# Mutating an antibody Fv against a transcarboxylase subunit

The target is the methylmalonyl-CoA carboxyltransferase 1.3S subunit from Bacteroidota.

Target sequence: MNGQTRSVEVADKKAGVKKIAHTKATADTHIGTPLQGMLSKVFVKPGDQVKKNTPLFTIEAMKMETTITAPKDFKIEKVVLAEGNLVEADDLVLETN

Starting heavy (VH) and light (VL) chains, each numbered sequentially: VH: QVQLVQSGAEVKKPGSSVKVSCKASGGNFSRHSYSWVRQAPGQGLEWMGWIYPIYEVVNYAQKFQGRVIITADESSNTAYMELNSLKSEDTAVYYCAKMLTPLDLDDPNEDVRALDIWGQGTMVTVSS VL: DIVLTQTPLSLPVSLGDQASISCRSSQSLLYNNGNTYLHWYLQKPGQSPKLLIYKVSNRFSGVPDRFSGSGSGTDFTLKISRVEAEDLGVYFCSQNYTNITITFGAGTKLELK

The predicted pose of the binder on its target:
Amino acid sequence: MNGQTRSVEVADKKAGVKKIAHTKATADTHIGTPLQGMLSKVFVKPGDQVKKNTPLFTIEAMKMETTITAPKDFKIEKVVLAEGNLVEADDLVLETN
Amino acid sequence: QVQLVQSGAEVKKPGSSVKVSCKASGGNFSRHSYSWVRQAPGQGLEWMGWIYPIYEVVNYAQKFQGRVIITADESSNTAYMELNSLKSEDTAVYYCAKMLTPLDLDDPNEDVRALDIWGQGTMVTVSS
Amino acid sequence: DIVLTQTPLSLPVSLGDQASISCRSSQSLLYNNGNTYLHWYLQKPGQSPKLLIYKVSNRFSGVPDRFSGSGSGTDFTLKISRVEAEDLGVYFCSQNYTNITITFGAGTKLELK
Repeated sequence: MNGQTRSVEVADKKAGVKKIAHTKATADTHIGTPLQGMLSKVFVKPGDQVKKNTPLFTIEAMKMETTITAPKDFKIEKVVLAEGNLVEADDLVLETN
Repeated sequence: QVQLVQSGAEVKKPGSSVKVSCKASGGNFSRHSYSWVRQAPGQGLEWMGWIYPIYEVVNYAQKFQGRVIITADESSNTAYMELNSLKSEDTAVYYCAKMLTPLDLDDPNEDVRALDIWGQGTMVTVSS
Repeated sequence: DIVLTQTPLSLPVSLGDQASISCRSSQSLLYNNGNTYLHWYLQKPGQSPKLLIYKVSNRFSGVPDRFSGSGSGTDFTLKISRVEAEDLGVYFCSQNYTNITITFGAGTKLELK
């Protein structure tokens, strides 16, 4: 169960008062994040063919890291958010075929 | 719309385990987060944990760490909550509930984080 | 864990009364995106809870305008301008500040005198 993780608390953010809203994951070809935090690593690039359970990216909050893995086989079409972005639940991170 | 139908009432002995099911219909099961919330007779609501099936991520309330296991079966659109080492104080109605996600909203950029659909509840009675 | 303290725990009313229920959070619920993730649920006798107010002041679909929510930071209020029989039950505030853990207040029972 590569997506299994420990409970995390929301980390205090940088000093920003308002954040730019990110596009949310709403389509079957979207991979979003289940958690809020920092998008700390992205392991894939456009054009990559990935199999189910391949690590895609990590979300870091409160010194805890959650790895999001592929729920099925697909091709990565676009990396929508880069490493270092603060994310909220359901923010769109990857587009796939 | 999504409906959540839970398994039937159970009577258990202290020290045993119970596994309650929550079958979702009419929606995108895997792309919603599902919480388990219990209510002892005459008492308030107590959140136990949630699962987000497509990402296979689960979080538990600290009180239930080590005793509760929340799982999901995408093939049957069913979430499960298993509570181990039952005690009389675990006698309660157990609810599953779905969180609003962008799939449910007219403005998909709105972030709500509220539980909009609740199952009918499952009474679990723990007695000798 | 974020603790929510509701007052009163029991609120006897007559039909037509204005009712006011307080929820206080042990920490600010204002998230860095400008949202405040404080919600209100109503549980009528014999029923599952239902979402009433989300993010402090937004009425969920089908909720009458006699219900209003207000507050900020740590202090929140639910008001009912004219209590009707269908409003009786237990009101819970709830927070989902982190989108990781959820907590509820202890509940306020709105009941006839």

Every structure here is a computer prediction, and every outcome is calculated from the modelled interface rather than measured.

1. The first candidate pairs heavy V57->F with light N33->D, and predicted binding is much weaker. In the starting baseline, heavy V57 rests against target P34, and light N33 hydrogen bonds to target E88. The mutant has no reliable placement. Phenylalanine may crowd the proline, or aspartate may repel the glutamate, but the effects can't be separated.

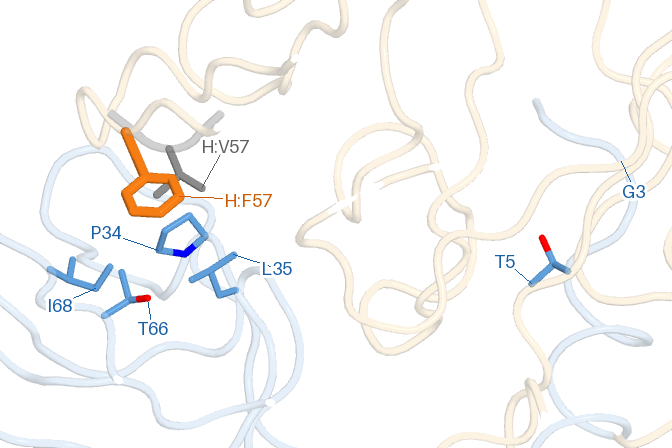
Heavy V57->F near target P34, L35, T66 and I68, with the old side chain gray, the new one orange and target residues blue, as in all the close-ups. Dashes in these pictures mark polar contacts in a single prediction; a bond that most other predictions lack is treated as absent in the text.

2. Heavy R113->Y makes the antibody far less likely to bind, by the model. This CDR-H3 arginine hydrogen bonds to target Q36, and with tyrosine the complex becomes uncertain. A rigid, neutral ring is probably a poor substitute for a flexible, positive donor near the acidic target E88.

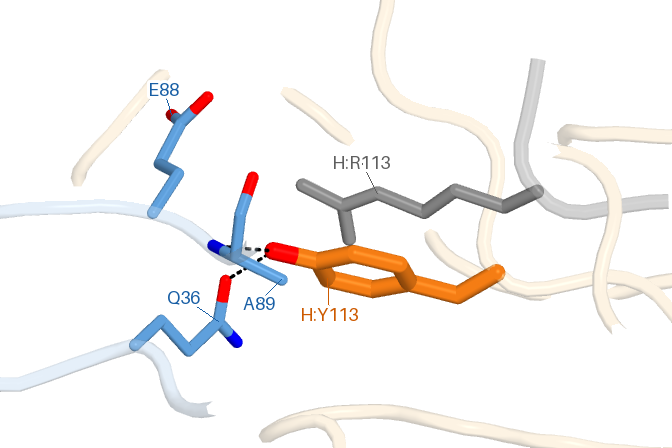
Heavy R113->Y with target Q36, E88 and A89.

3. With heavy Y55->R, predicted binding drops sharply. The CDR-H2 tyrosine hydrogen bonds to the backbone of target G32 and lies against G32, T33, P34 and I68. Arginine leaves the model unsure where the antibody sits, perhaps because a mobile, charged chain covers this largely nonpolar patch poorly.

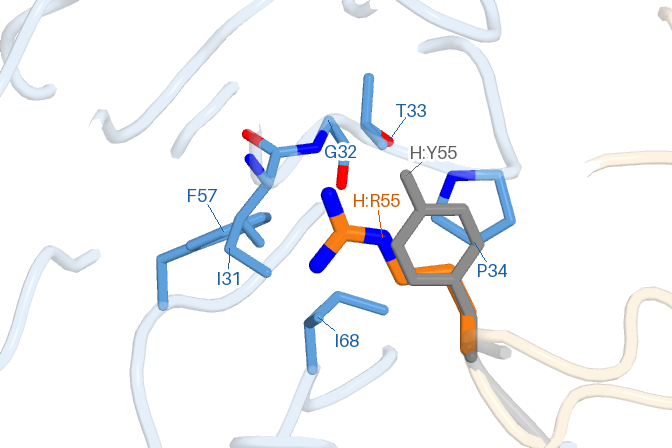
Heavy Y55->R, overlaid on the baseline's pose, with target G32, T33, P34 and I68.

4. Light Y31->E leaves predicted binding about the same. Glutamate keeps this CDR-L1 position's hydrogen bond to target Q36 but gives up the ring's packing there, and the backbone bond from light T98 to Q36 also goes. The ring appears dispensable, though the baseline keeps it.

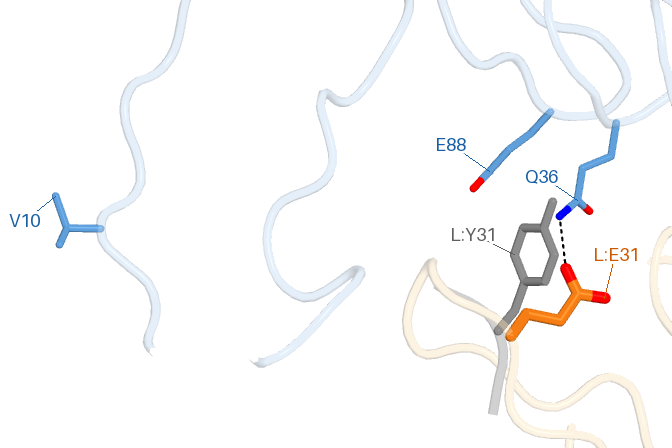
Light Y31->E with target V10, Q36 and E88.

5. Light Y97->T strengthens predicted binding and becomes the baseline. The CDR-L3 tyrosine bonds to target Q36 through its backbone, whereas threonine only grazes that residue. Elsewhere, heavy R113 gains a salt bridge to target E88, heavy R31 settles against target D28, and light N33 loses its hydrogen bond to E88. The benefit may come from the smaller side chain letting the loops resettle.

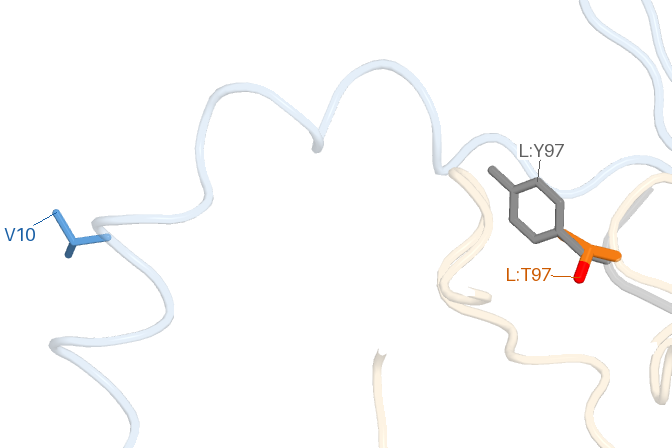
Light Y97->T with target V10.

6. Heavy I54->L together with light N99->T is more likely to bind, by the model, and both carry forward. Leucine touches target P71 just as isoleucine does. Light N99 only brushes target Q36 and A89, while threonine fits against L35 and Q36, plausibly helped by its methyl group. Heavy R31 loses its packing on target D28, and light T98 its backbone bond to Q36. Neither mutation can be credited alone.

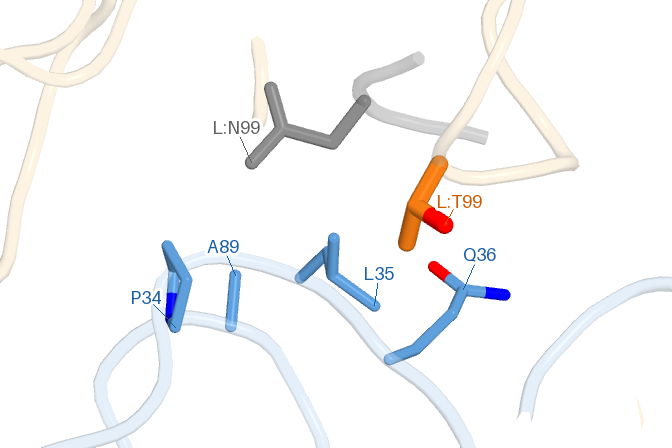
Light N99->T with target P34, L35, Q36 and A89.

7. Predicted binding is essentially unchanged by light L30->E. Neither side chain keeps a lasting contact with the target, which probably explains the indifference, although light I100 does slip off target M62. The baseline retains leucine.

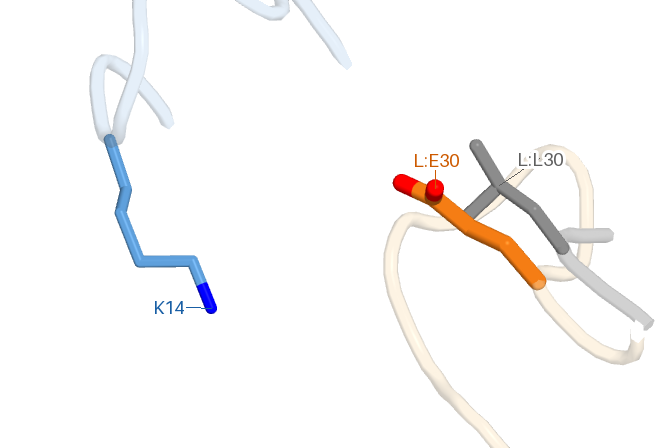
Light L30->E with target K14.

8. Heavy Y52->F leaves the antibody much less likely to bind, by the model. The CDR-H2 tyrosine lies against target P34 and D90 and hydrogen bonds to D90. Phenylalanine lacks only the hydroxyl, yet no dependable complex emerges. That suggests the bond to the carboxylate is an anchor that the ring alone can't replace.

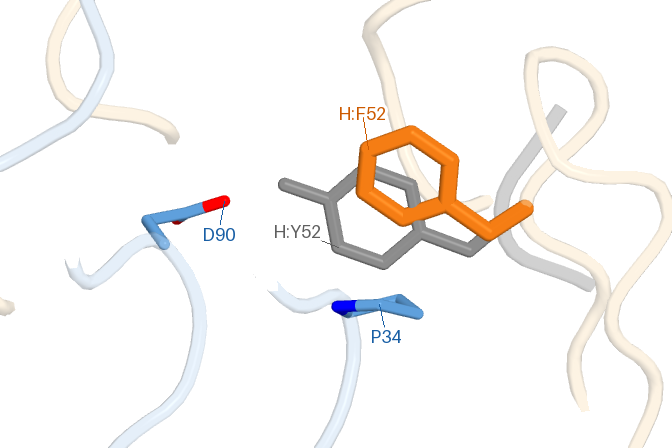
Heavy Y52->F with target P34 and D90.

9. For heavy Y55->N, predicted binding is far weaker. Asparagine still touches target I68 and finds a hydrogen bond to the backbone of T69, but it loses the tyrosine's hold on G32 and P34. Heavy Y52 also lets go of target D90. The short amide seems unable to span the patch, and the disruption may spread along the loop.

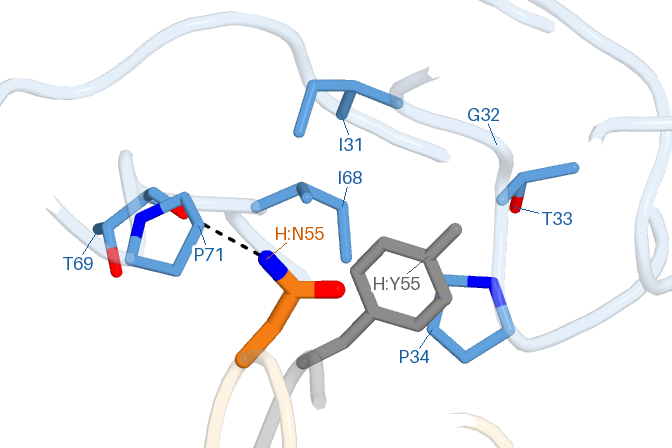
Heavy Y55->N with target G32, P34, I68 and T69.

10. Heavy R31->S brings a steep fall in predicted binding. In the baseline, this CDR-H1 arginine hydrogen bonds to the backbone of target A27, D28 and H30. With serine, the model can't place the antibody convincingly. A small hydroxyl presumably lacks the reach and the spread of donors that arginine offers backbone carbonyls.

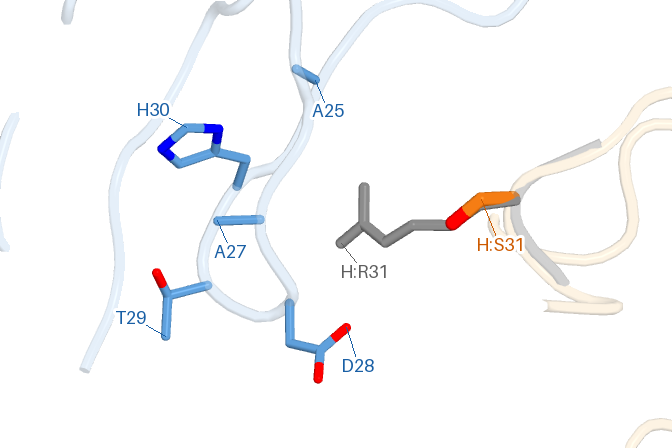
Heavy R31->S, overlaid on the baseline's pose, with target A27, D28 and H30.

11. Combining heavy L54->I with light S57->N weakens predicted binding. Heavy position 54 touches target P71 either way, and light position 57, in CDR-L2, stays clear of the target. Heavy R31 and P108 even gain packing against target D28 and T26, respectively, so the contacts don't explain the decline. Leucine may be the better fit, but the second mutation leaves that open.

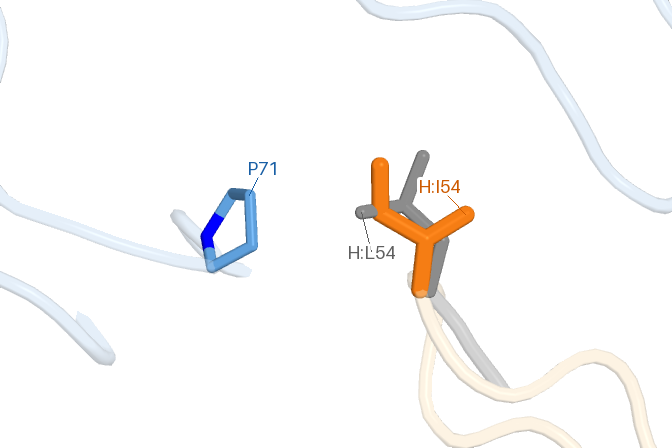
Heavy L54->I with target P71.

12. With heavy Y55->W, the model finds binding far less likely. The tyrosine's contacts with target G32, P34 and I68 give way to an uncertain placement. Tryptophan is aromatic too, but it is bulkier and holds its donor elsewhere. Taken with arginine and asparagine, this suggests the site needs tyrosine's particular shape and hydroxyl.

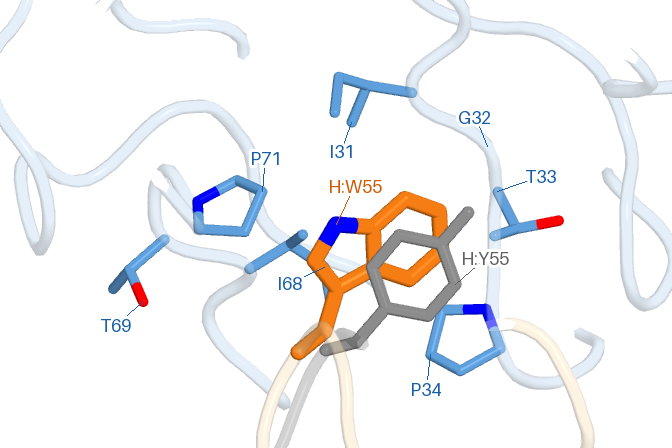
Heavy Y55->W, overlaid on the baseline's pose, with target G32, P34 and I68.

13. Heavy Y55->W plus heavy L103->Q again gives much weaker predicted binding. In the baseline, heavy L103 leans on target T26 from CDR-H3, but the mutant offers no trustworthy contacts to compare. Tryptophan alone already causes a large drop, so all we learn about glutamine is that it doesn't rescue it.

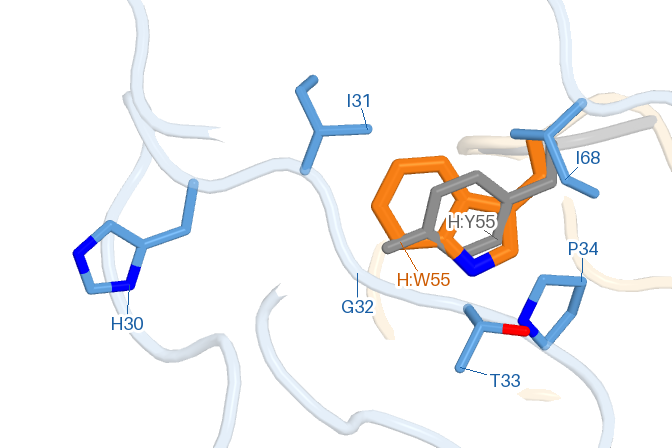
Heavy Y55->W with target G32, T33, P34 and I68.

14. Light L30->W is about as likely to bind as the baseline, by the model. Like leucine and glutamate, tryptophan forms no persistent target contact here. Neither charge nor bulk seems to matter at this position, and leucine stays.

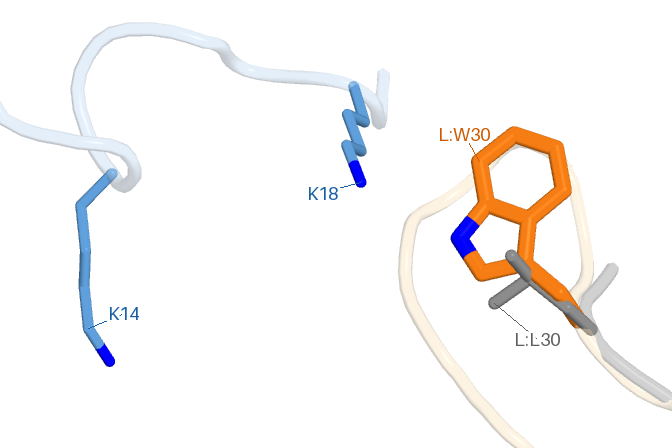
Light L30->W with target K14 and K18.

15. Heavy T101->S gives stronger predicted binding and joins the baseline. Both residues only skim target D90, so the contacts don't account for the gain. Dropping a methyl group might let CDR-H3 sit more comfortably, but that is a guess.

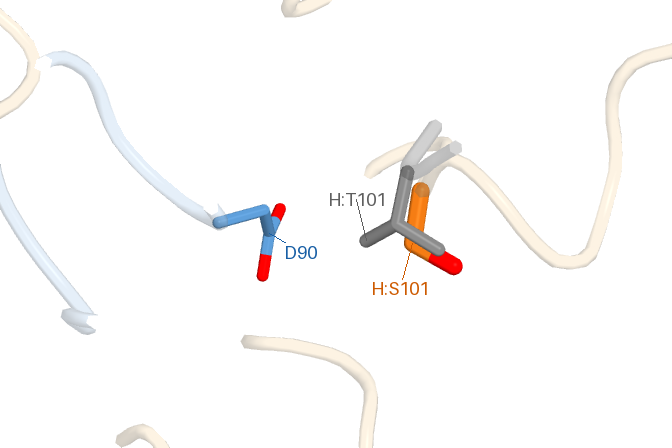
Heavy T101->S with target D90.

16. With heavy D106->P and light N96->D, predicted binding strengthens, and the pair enters the baseline. Neither position holds a target contact before or after, but other residues rearrange. Light N33 regains its hydrogen bond and packing with target E88, and heavy D111 moves against E88 despite their like charges. Heavy R113 loses its salt bridge to E88, and light Y31 its hydrogen bonds to target Q36 and E88. Proline might stiffen CDR-H3, though either mutation could be responsible.

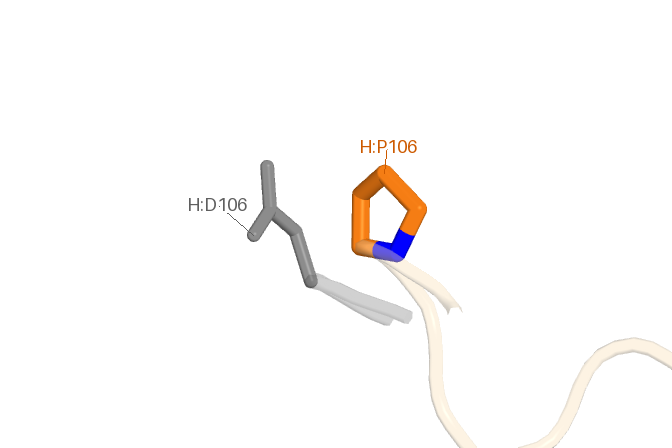
Heavy D106->P, with no target residue close enough to draw.

17. Heavy E110->D with heavy D111->H is less likely to bind, by the model, and the baseline stands. Shortening heavy E110 removes a faint contact with target K24. Histidine ends the like-charge pairing with target E88, lies against K24, A89 and D90, and hydrogen bonds to D90. However, heavy R113 trades its bond to target Q36 for the backbone of P34, heavy N109 loses its bond to the K24 backbone, and light T98 leaves target M62. Those losses may outweigh the local gains.

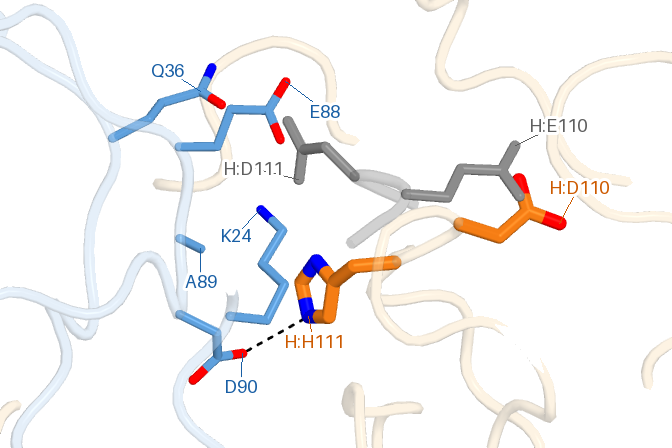
Heavy D111->H and E110->D with target K24, Q36, E88, A89 and D90.

The best design is candidate 16, with a confidently modelled interface and much stronger predicted binding than the start. It carries heavy I54->L, T101->S and D106->P, and light N96->D, Y97->T and N99->T.

Final sequences: VH: QVQLVQSGAEVKKPGSSVKVSCKASGGNFSRHSYSWVRQAPGQGLEWMGWIYPLYEVVNYAQKFQGRVIITADESSNTAYMELNSLKSEDTAVYYCAKMLSPLDLPDPNEDVRALDIWGQGTMVTVSS VL: DIVLTQTPLSLPVSLGDQASISCRSSQSLLYNNGNTYLHWYLQKPGQSPKLLIYKVSNRFSGVPDRFSGSGSGTDFTLKISRVEAEDLGVYFCSQDTTTITITFGAGTKLELK

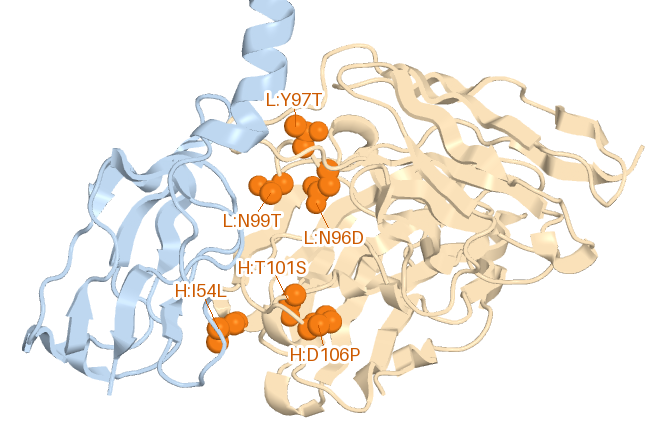
The final complex, with the target pale blue, the antibody pale orange and side chains that differ from the start as orange spheres.

So what does this target want? The predictions favor tyrosine at heavy 52, bridging target P34 and D90, and at heavy 55, covering target G32, P34 and I68. They favor arginine at heavy 31 for the backbone around target A27 and H30, and at heavy 113 for target Q36. Every replacement tried at these positions makes predicted binding much weaker.

Around target Q36, the favored design has compact threonines at light 97 and 99, both hydrogen bonding to it, as does light Y37. Nonpolar side chains fill out the interface: heavy W50 on target L35, heavy L54 on P71, heavy V57 on P34 and T66, and light I100 on A61, M62 and M64. Light N33 offers target E88 a neutral hydrogen-bonding partner. These roles are less certain, since most were never tested alone.

The predictions also favor serine at heavy 101 and the pairing of heavy P106 with light D96, despite little or no direct contact, while light 30 looks indifferent. They argue against combining a bulky heavy 57 with an acidic light 33, and against relieving the charge clash at heavy D111 in a way that costs the surrounding hydrogen bonds.